The target is a DUF4352 domain-containing protein from an unclassified Paenibacillus.

Target sequence: MITEVGQTITTKNFKLTVESLDKPKGNDYVKPSEGNEFVEIGIILENISSKDYMVSSMLMFNAYQDSFSINEDLMAHTLDSQVGTMDGALAAGKKIRGKLAYQLPKDWKELEINTDFTVLSFSSDGEIKIVLQNK

Starting binder sequence: DDPGLTPIDKFLIDLVIEALKPRLKILGPKNRYILMARIHQQVGEQTGNPKVVEKAKEYLRKAAEV

This is the structural model for those sequences.
């Protein structure tokens, strides 16, 4: 389980690092609703196996805000054209870097992101829990 | 091309689609329709345009048919 930014967890076939947590302000067109904030989580996923995979962020990551199931905020992905998504080929020995983006109430306590490797490998890698606290 | 979409609705939809293009590219047809539905839902809620939200429902119906 990852509980802090900068931590890495290693499974049989993957290494996952939570690289960052950022709270971008937005712009005139894309901004959080009153009382909310954007939260972006930077992730590095490394394939330490000899097999190739295709990573889909929509299928792989399941998020919860204070135990309530949430979806990503899709408009927040427009805020930085250099920010990639966690989507694409992940060849043996290679890495993919991207961000997950959410809109949360400013008083949120806990963001949980479950990474489900079974959608990639049908394997014993299972799930990794990322559980981050606000502030 | 859809009646009821304003220029700002279309601009925001296109902007989100471009940001999520790698995600859309690797999805199968059912999940691509679901993601298109989510995009239209969020834009329609942002701009307050119920016709954009109706388009989201059309994409969900297409997803159910796959």
């Amino acid at each position: 389980m990852i509980t802090e930014v900068g931590q890495t967890i290693t499974t049989k076939n993957f290494k996952l690092t939570v690289e960052s947590l950022d709270k971008p302000k937005g712009n005139d067109y894309v901004k959080p609703s009153e009382g909310n904030e954007f939260v972006e989580i930077g992730i590095i996923l490394e394939n330490i196996s000899s097999k190739d995979y295709m990573v889909s962020s929509m299928l792989m990551f399941n998020a919860y805000q204070d135990s309530f199931s949430i979806n990503e905020d899709l408009m927040a992905h427009t805020l930085d054209s250099q920010v990639g998504t966690m989507d694409g080929a992940l060849a043996a020995g290679k890495k993919i870097r991207g961000k997950l983006a959410y809109q949360l109430p400013k008083d949120w306590k806990e963001l949980e992101i479950n990474t489900d490797f079974t959608v990639l490998s049908f394997s014993s890698d299972g799930e990794i829990k990322i559980v981050l606290q606000n502030k | 091309d859809d009646p009821g979409l304003t220029p700002i609705d279309k601009f925001l939809i296109d902007l989100v689609i471009e940001a999520l293009k790698p995600r859309l590219k690797i999805l199968g047809p059912k999940n691509r329709y679901i993601l298109m539905a989510r995009i239209h839902q969020q834009v329609g809620e942002q701009t307050g345009n119920p016709k954009v939200v109706e388009k989201a429902k059309e994409y969900l119906r297409k997803a159910a048919e796959v």

All structures and outcomes here come from computational prediction, not measurement, and real binding may differ.

The first step is I39L+V43E, in the binder's second helix, where I39 grazes the target's L74 and V43 grazes its M75. The variant is predicted to be a far weaker binder than the starting design. No reliable bound arrangement emerges. Placing a charge beside a greasy methionine may be costly, but the two substitutions cannot be judged separately. The start remains the working design.

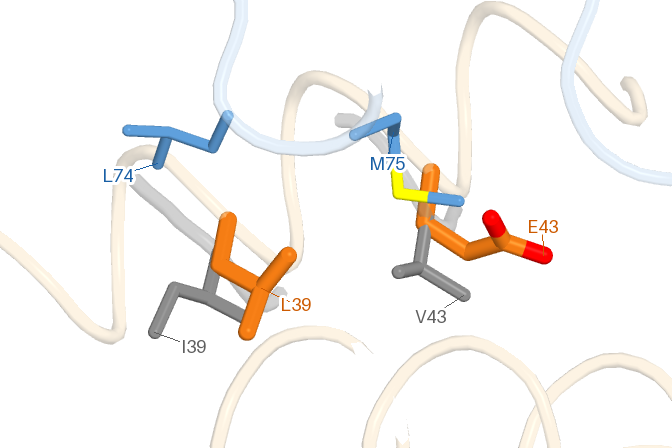
I39L+V43E near the target's L74 and M75, with old side chains in gray, new ones in orange and target residues in blue. Only one of the repeated predictions is pictured each time, with dashes for its possible hydrogen bonds; the discussion ignores those that don't recur across predictions.

Next is Q46H, further along that helix. Q46 hydrogen-bonds to the backbone of the target's Y29 and rests against its M75. With this substitution, the binder ends up binding better in the model. Histidine keeps both contacts, and the binder's V43 now packs against M75 too. A ring may hold the polar contact with less flexibility while giving the methionine a flatter surface. Q46H enters the working design.

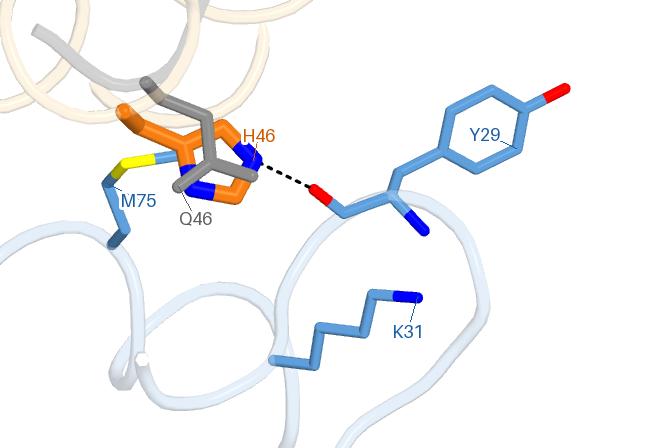
Q46H with the target's Y29, K31 and M75.

I8W+V43L enlarges two side chains: I8, in the first helix, which skims the target's Y29, and V43, which lies against its M75. The predicted verdict is a loss. W8 reaches Y29 and L43 still meets M75, but the binder's F11 and L12 lose their contacts with those same two residues. The added bulk seems to displace existing packing, and the pair is dropped.

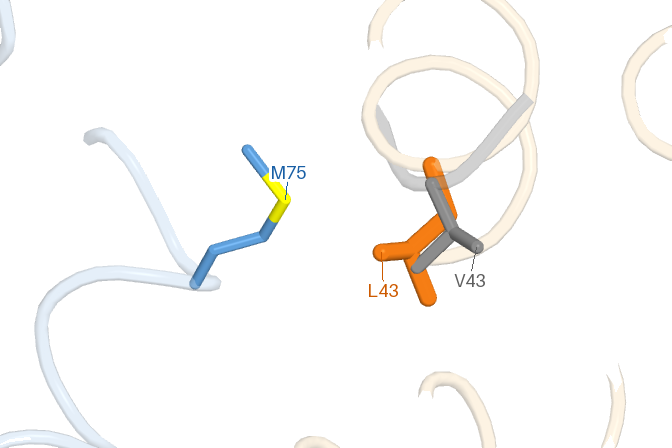
V43L beside the target's M75.

L12K+L15M+R23F alters the first helix. L12 packs against the target's M75 and L15 against its T78, while R23 hydrogen-bonds to the target's S57 and H77, forms salt bridges with E72 and D87, and touches T85. Versus the working design, this variant is probably much weaker. The model cannot place it with confidence. Charging a hydrophobic contact and removing a polar network are both plausible causes, and none of the three substitutions is kept.

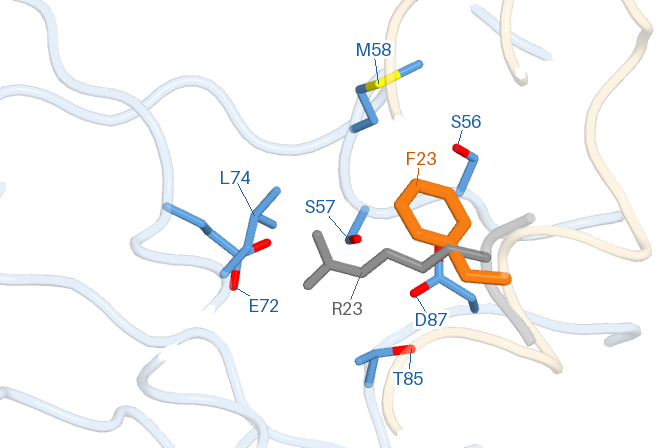
R23F among the target's S57, M58, E72, T85 and D87.

In L20N+P22T, the outgoing leucine lies against the target's L74 and H77, and the proline only brushes its T85 and D87. Predicted binding improves. N20 still packs on L74 and adds a hydrogen bond to its backbone, and T22 settles against D87, although the binder's R23 loses its bond to H77. Asparagine can satisfy a backbone group as leucine cannot, and removing proline may ease the helix, so either could be responsible. Both are carried forward.

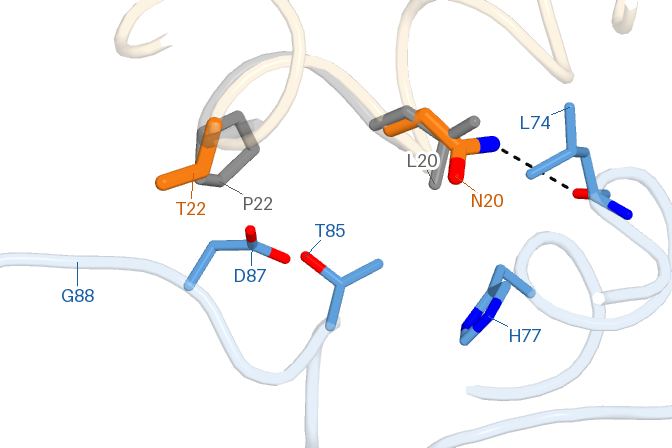
L20N+P22T with the target's L74, H77, T85 and D87.

I26V trims a side chain at the end of the first helix that contacts the target's M54, S56 and D87. The computed verdict is neutral. Valine reaches all three, and the binder's R23 regains its bond to the target's H77. Isoleucine's extra carbon appears dispensable, but the working design stays as it is.

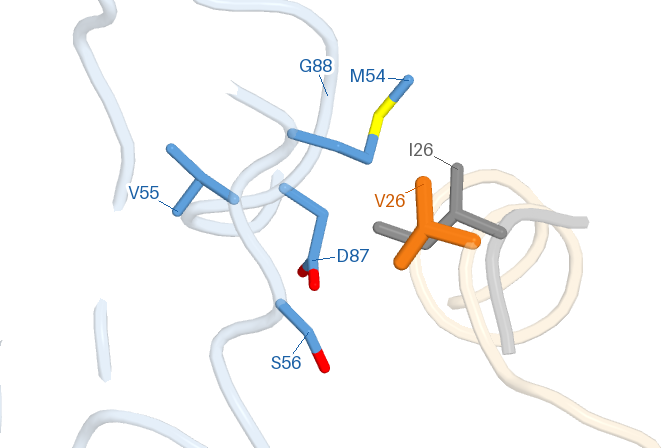
I26V beside the target's M54, S56 and D87.

I26V+R38Q repeats that trim and replaces a second-helix arginine that sits at the margin of the target's M58, N71 and L74. This variant is probably as good a binder as the working design. V26 keeps the same partners and Q38 remains marginal, while the binder's R23 gains the bond to H77 and loses its salt bridge with D87. The charge at position 38 seems to matter little. Neither substitution is adopted.

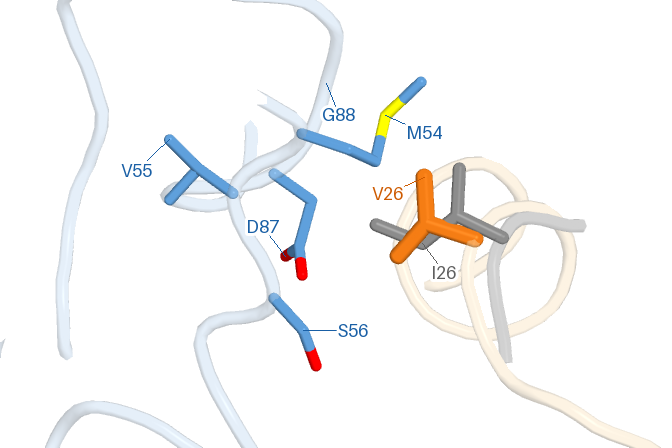
I26V with the target's M54, V55, S56 and D87.

N20F replaces the asparagine that hydrogen-bonds to the backbone of the target's L74. The binder is expected to end up binding worse. Phenylalanine touches more of the target, spanning L74, H77 and T85, but it cannot make the hydrogen bond, and the binder's R23 loses contact with T85. A small polar group apparently serves this spot better than broad hydrophobic coverage, so N20 stays.

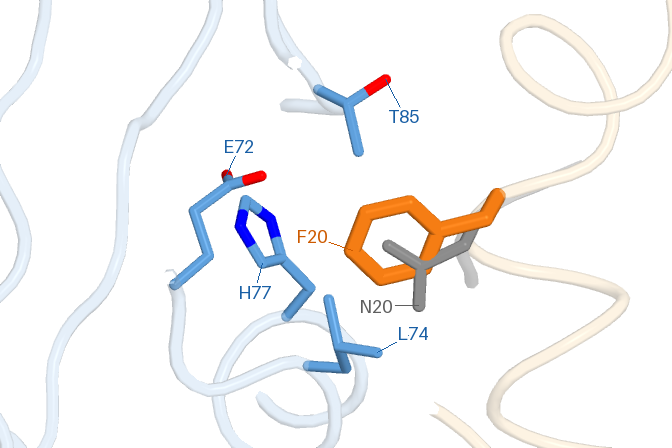
N20F among the target's E72, L74, H77 and T85.

L15M+R23L+L27D changes the leucine on the target's T78, the arginine bonded to its S57, E72 and D87, and a loop leucine on its M58. The prediction shows neither gain nor loss. M15 keeps T78, L23 packs against M58 and D87, and D27 hydrogen-bonds to S56 and touches L59. The binder's L35 and Q42 stop packing on the target's L74. Either the new contacts offset the losses or the salt bridges are worth less than they look. The working design is unchanged.

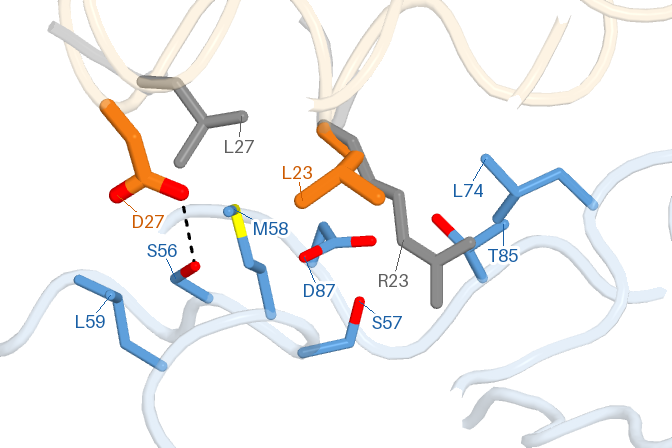
R23L+L27D with the target's S56, S57, M58, L59 and D87.

F11R+I39M+Q42A involves both helices. F11 lies on the target's Y29 and I39 on its L74, while Q42 hydrogen-bonds to the backbone of the target's E72 and L74 and packs against D73, L74 and M75. The variant is probably a far weaker binder. R11 finds no lasting partner, M39 keeps L74 and A42 retains only M75. The binder's L15 and N20 also lose packing. Giving up both an aromatic contact and the backbone bonds is a likely explanation, and the set is discarded.

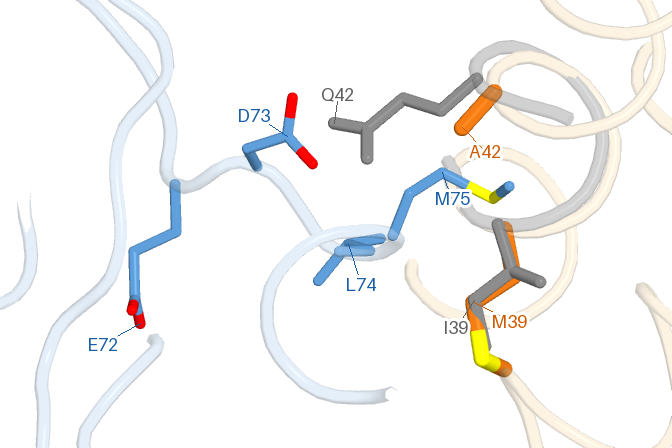
Q42A+I39M beside the target's E72, D73, L74 and M75.

L15I+V16L reshapes two hydrophobic residues: L15, on the target's T78, and V16, against its L74, M75 and T78. Modelled binding becomes much worse. Both replacements keep those partners, yet the binder's N20 loses its bond and packing with L74, and its N31 leaves the target's M58. The longer side chain at 16 may prop the helix away from the surface, though L15I could contribute. Neither is retained.

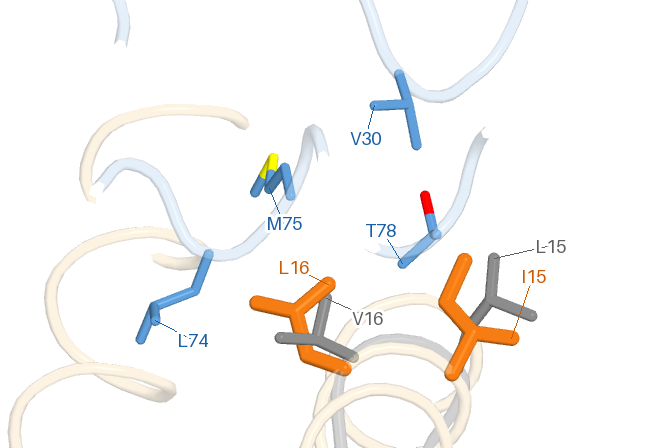
V16L+L15I with the target's L74, M75 and T78.

D1S changes the binder's first residue, which has no persistent contact with the target. The predicted verdict is neutral. Serine makes no such contact either, as suits a position off the interface, and D1 stays.

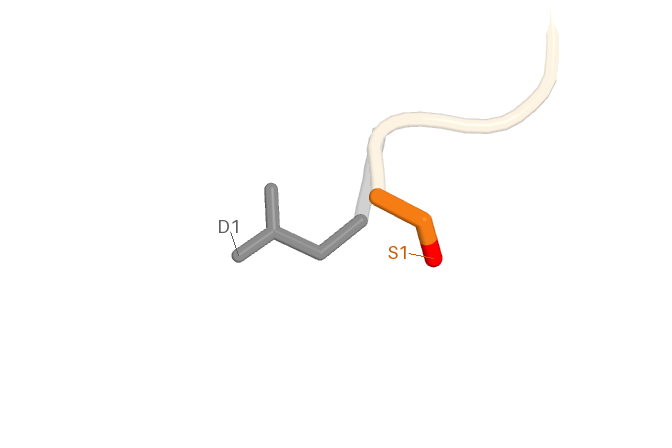
D1S, with no target residue close enough to be drawn.

L12F+L15F+L27I replaces leucines that rest on the target's M75, T78 and M58, respectively. Versus the working design, this is probably the weaker binder. F12 turns from M75 to Y29, F15 stays on T78, and I27 meets both M58 and L59. The binder's R38 picks up the target's N71, but its L35 loses L74. Trading away contacts with L74 and M75 may outweigh the additions, and the leucines remain.

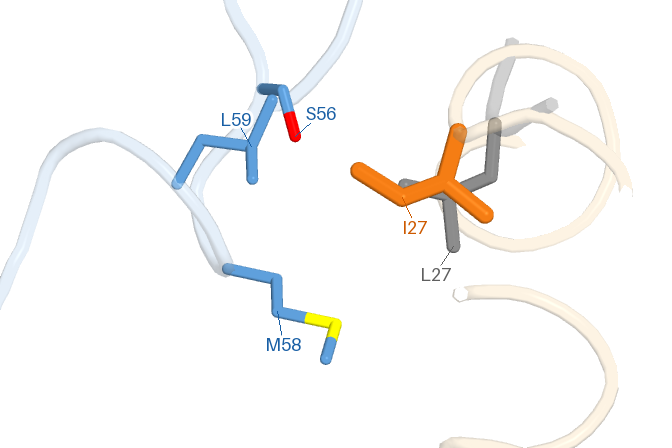
L27I near the target's S56, M58 and L59.

L5F+R23E+I26V combines a change at L5, which has no regular target partner, with the earlier trim of I26 and a charge reversal at R23, which bonds to the target's S57, E72 and D87. The binder ends up with better predicted binding. F5 stays off the interface, and V26 keeps M54 and S56 but leaves D87. E23 retains the bond to S57, packs against M58 and D87, and gains a hydrogen bond to the M58 backbone.

That new bond may compensate for putting a negative charge near the target's acidic E72 and D87. Since I26V alone is neutral in the model, R23E is a reasonable suspect, but it is not isolated and F5 could act through the binder's fold. All three join the working design.

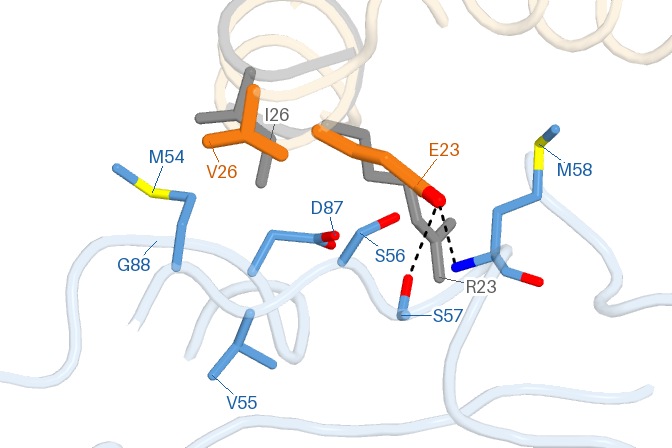
R23E+I26V with the target's M54, S56, S57, M58 and D87.

T22N+H46R replaces the threonine on the target's D87 and the histidine that engages its Y29 backbone and M75. The computed result is a draw. N22 barely reaches D87. R46 keeps histidine's contacts and adds a bond to the backbone of the target's D28, but lies close to the positively charged K31. Repulsion and some lost packing by the binder's F11, L12 and I34 may cancel the benefit. The pair is set aside.

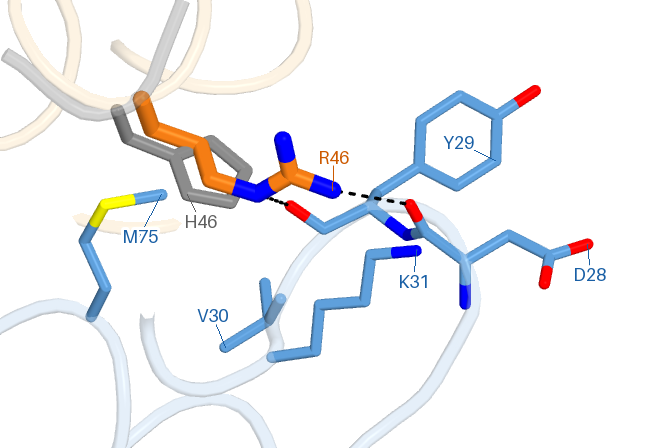
H46R with the target's D28, Y29, K31 and M75.

N20F+E23K changes the residues that hydrogen-bond to the backbones of the target's L74 and M58. This variant is probably a much weaker binder. F20 again spreads over L74, H77 and T85, and K23 keeps S57 and forms a salt bridge with D87, but both backbone bonds disappear. N20F is already unfavorable alone, so lysine's share is uncertain. Complementary charge does not rescue the pair, which is dropped.

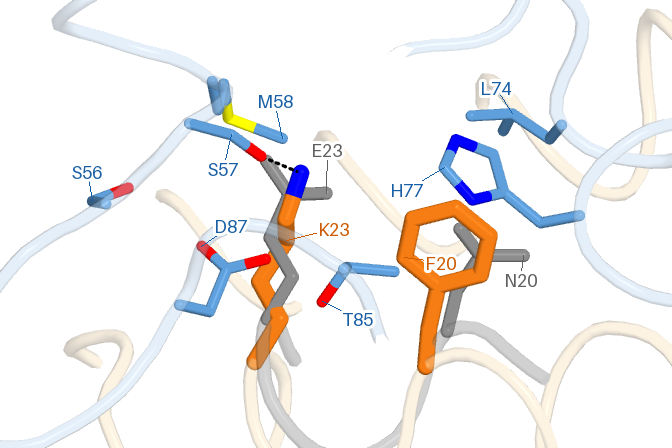
E23K+N20F among the target's S57, M58, L74, H77 and D87.

V16T adds polarity to the side chain nestled against the target's L74, M75 and T78. The binder is expected to bind about as well as before. T16 keeps L74 and M75 but loses T78, and the binder's E23 gains a bond to the target's S56. Threonine is nearly valine's shape, which suggests that size matters more here than strict hydrophobicity. V16 is kept.

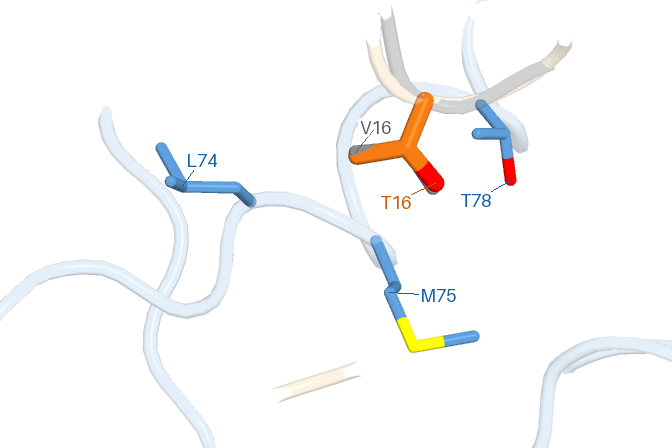
V16T against the target's L74, M75 and T78.

V16Q+A19T lengthens that same valine and enlarges an alanine lying against the target's H77 and T78. The predicted verdict is a heavy loss. Q16 bonds to the L74 backbone, while the binder's N20 loses its hold there. Neither new residue reaches T78, and the binder's F11 leaves the target's Y29. Extra bonds from E23 evidently fail to compensate. As with leucine at 16, crowding is a plausible cause, though A19T may share the blame. Neither is carried forward.

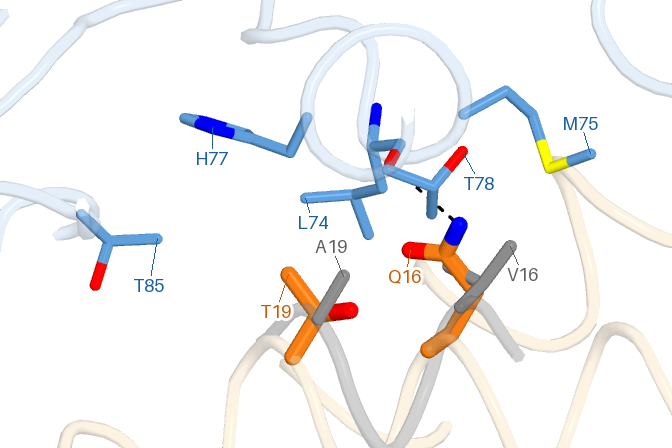
V16Q+A19T with the target's L74, M75, H77 and T78.

V26W+L27F puts aromatic rings where V26 contacts the target's M54 and S56 and L27 contacts its M58 and L59. The variant is probably far weaker than the working design. W26 touches only M54 and F27 only S56, so this pair no longer covers M58 or L59. The rings seem too bulky to seat here, and both are left out.

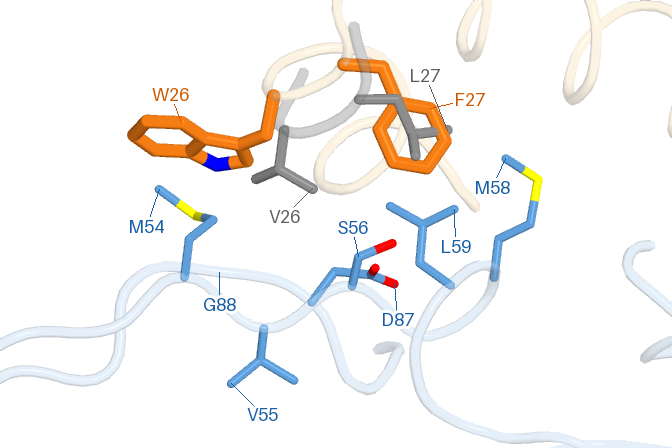
V26W+L27F near the target's M54, S56, M58 and L59.

The best design overall carries L5F+L20N+P22T+R23E+I26V+Q46H. It is predicted to bind far better than the start, with a confidently modelled interface.

Final binder sequence: DDPGFTPIDKFLIDLVIEANKTELKVLGPKNRYILMARIHQQVGEHTGNPKVVEKAKEYLRKAAEV

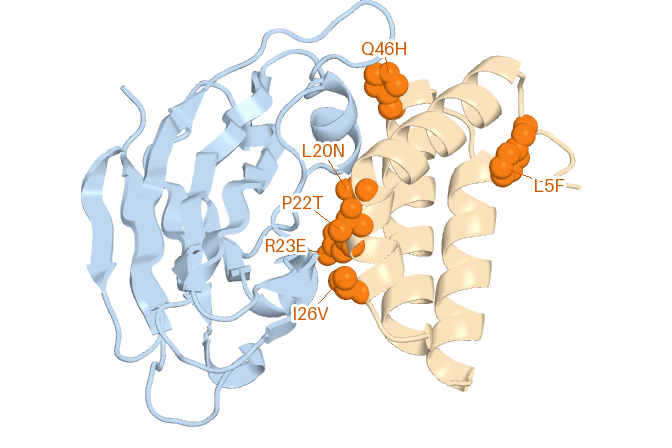
The whole final complex, with the target in pale blue, the binder in pale orange and side chains that differ from the start as orange spheres.

The predictions favor a binder that packs closely around the target's L74, M75 and T78 with modest hydrophobic side chains: L12, L15, V16 and A19 from the first helix, and L35, I39 and V43 from the second. Position 16 seems to need valine's size, with threonine tolerated. The binder's F11 covers the target's Y29, while V26 and L27 suit the patch formed by M54, S56, M58 and L59.

Around that packing, the model favors polar side chains that reach the target's backbone: N20 to L74, E23 to M58, Q42 to E72 and L74, and H46 to Y29. Support is clearest at 20 and 46, where single substitutions are compared. Salt bridges from position 23 appear optional.

The predictions argue against an aromatic ring at 20 and, less firmly because the substitutions come in groups, against longer side chains at 16, large rings at 26 and 27, charges at 11, 12 or 43, and shortening Q42. In these models, a new contact tends to be a poor bargain when it displaces an established one.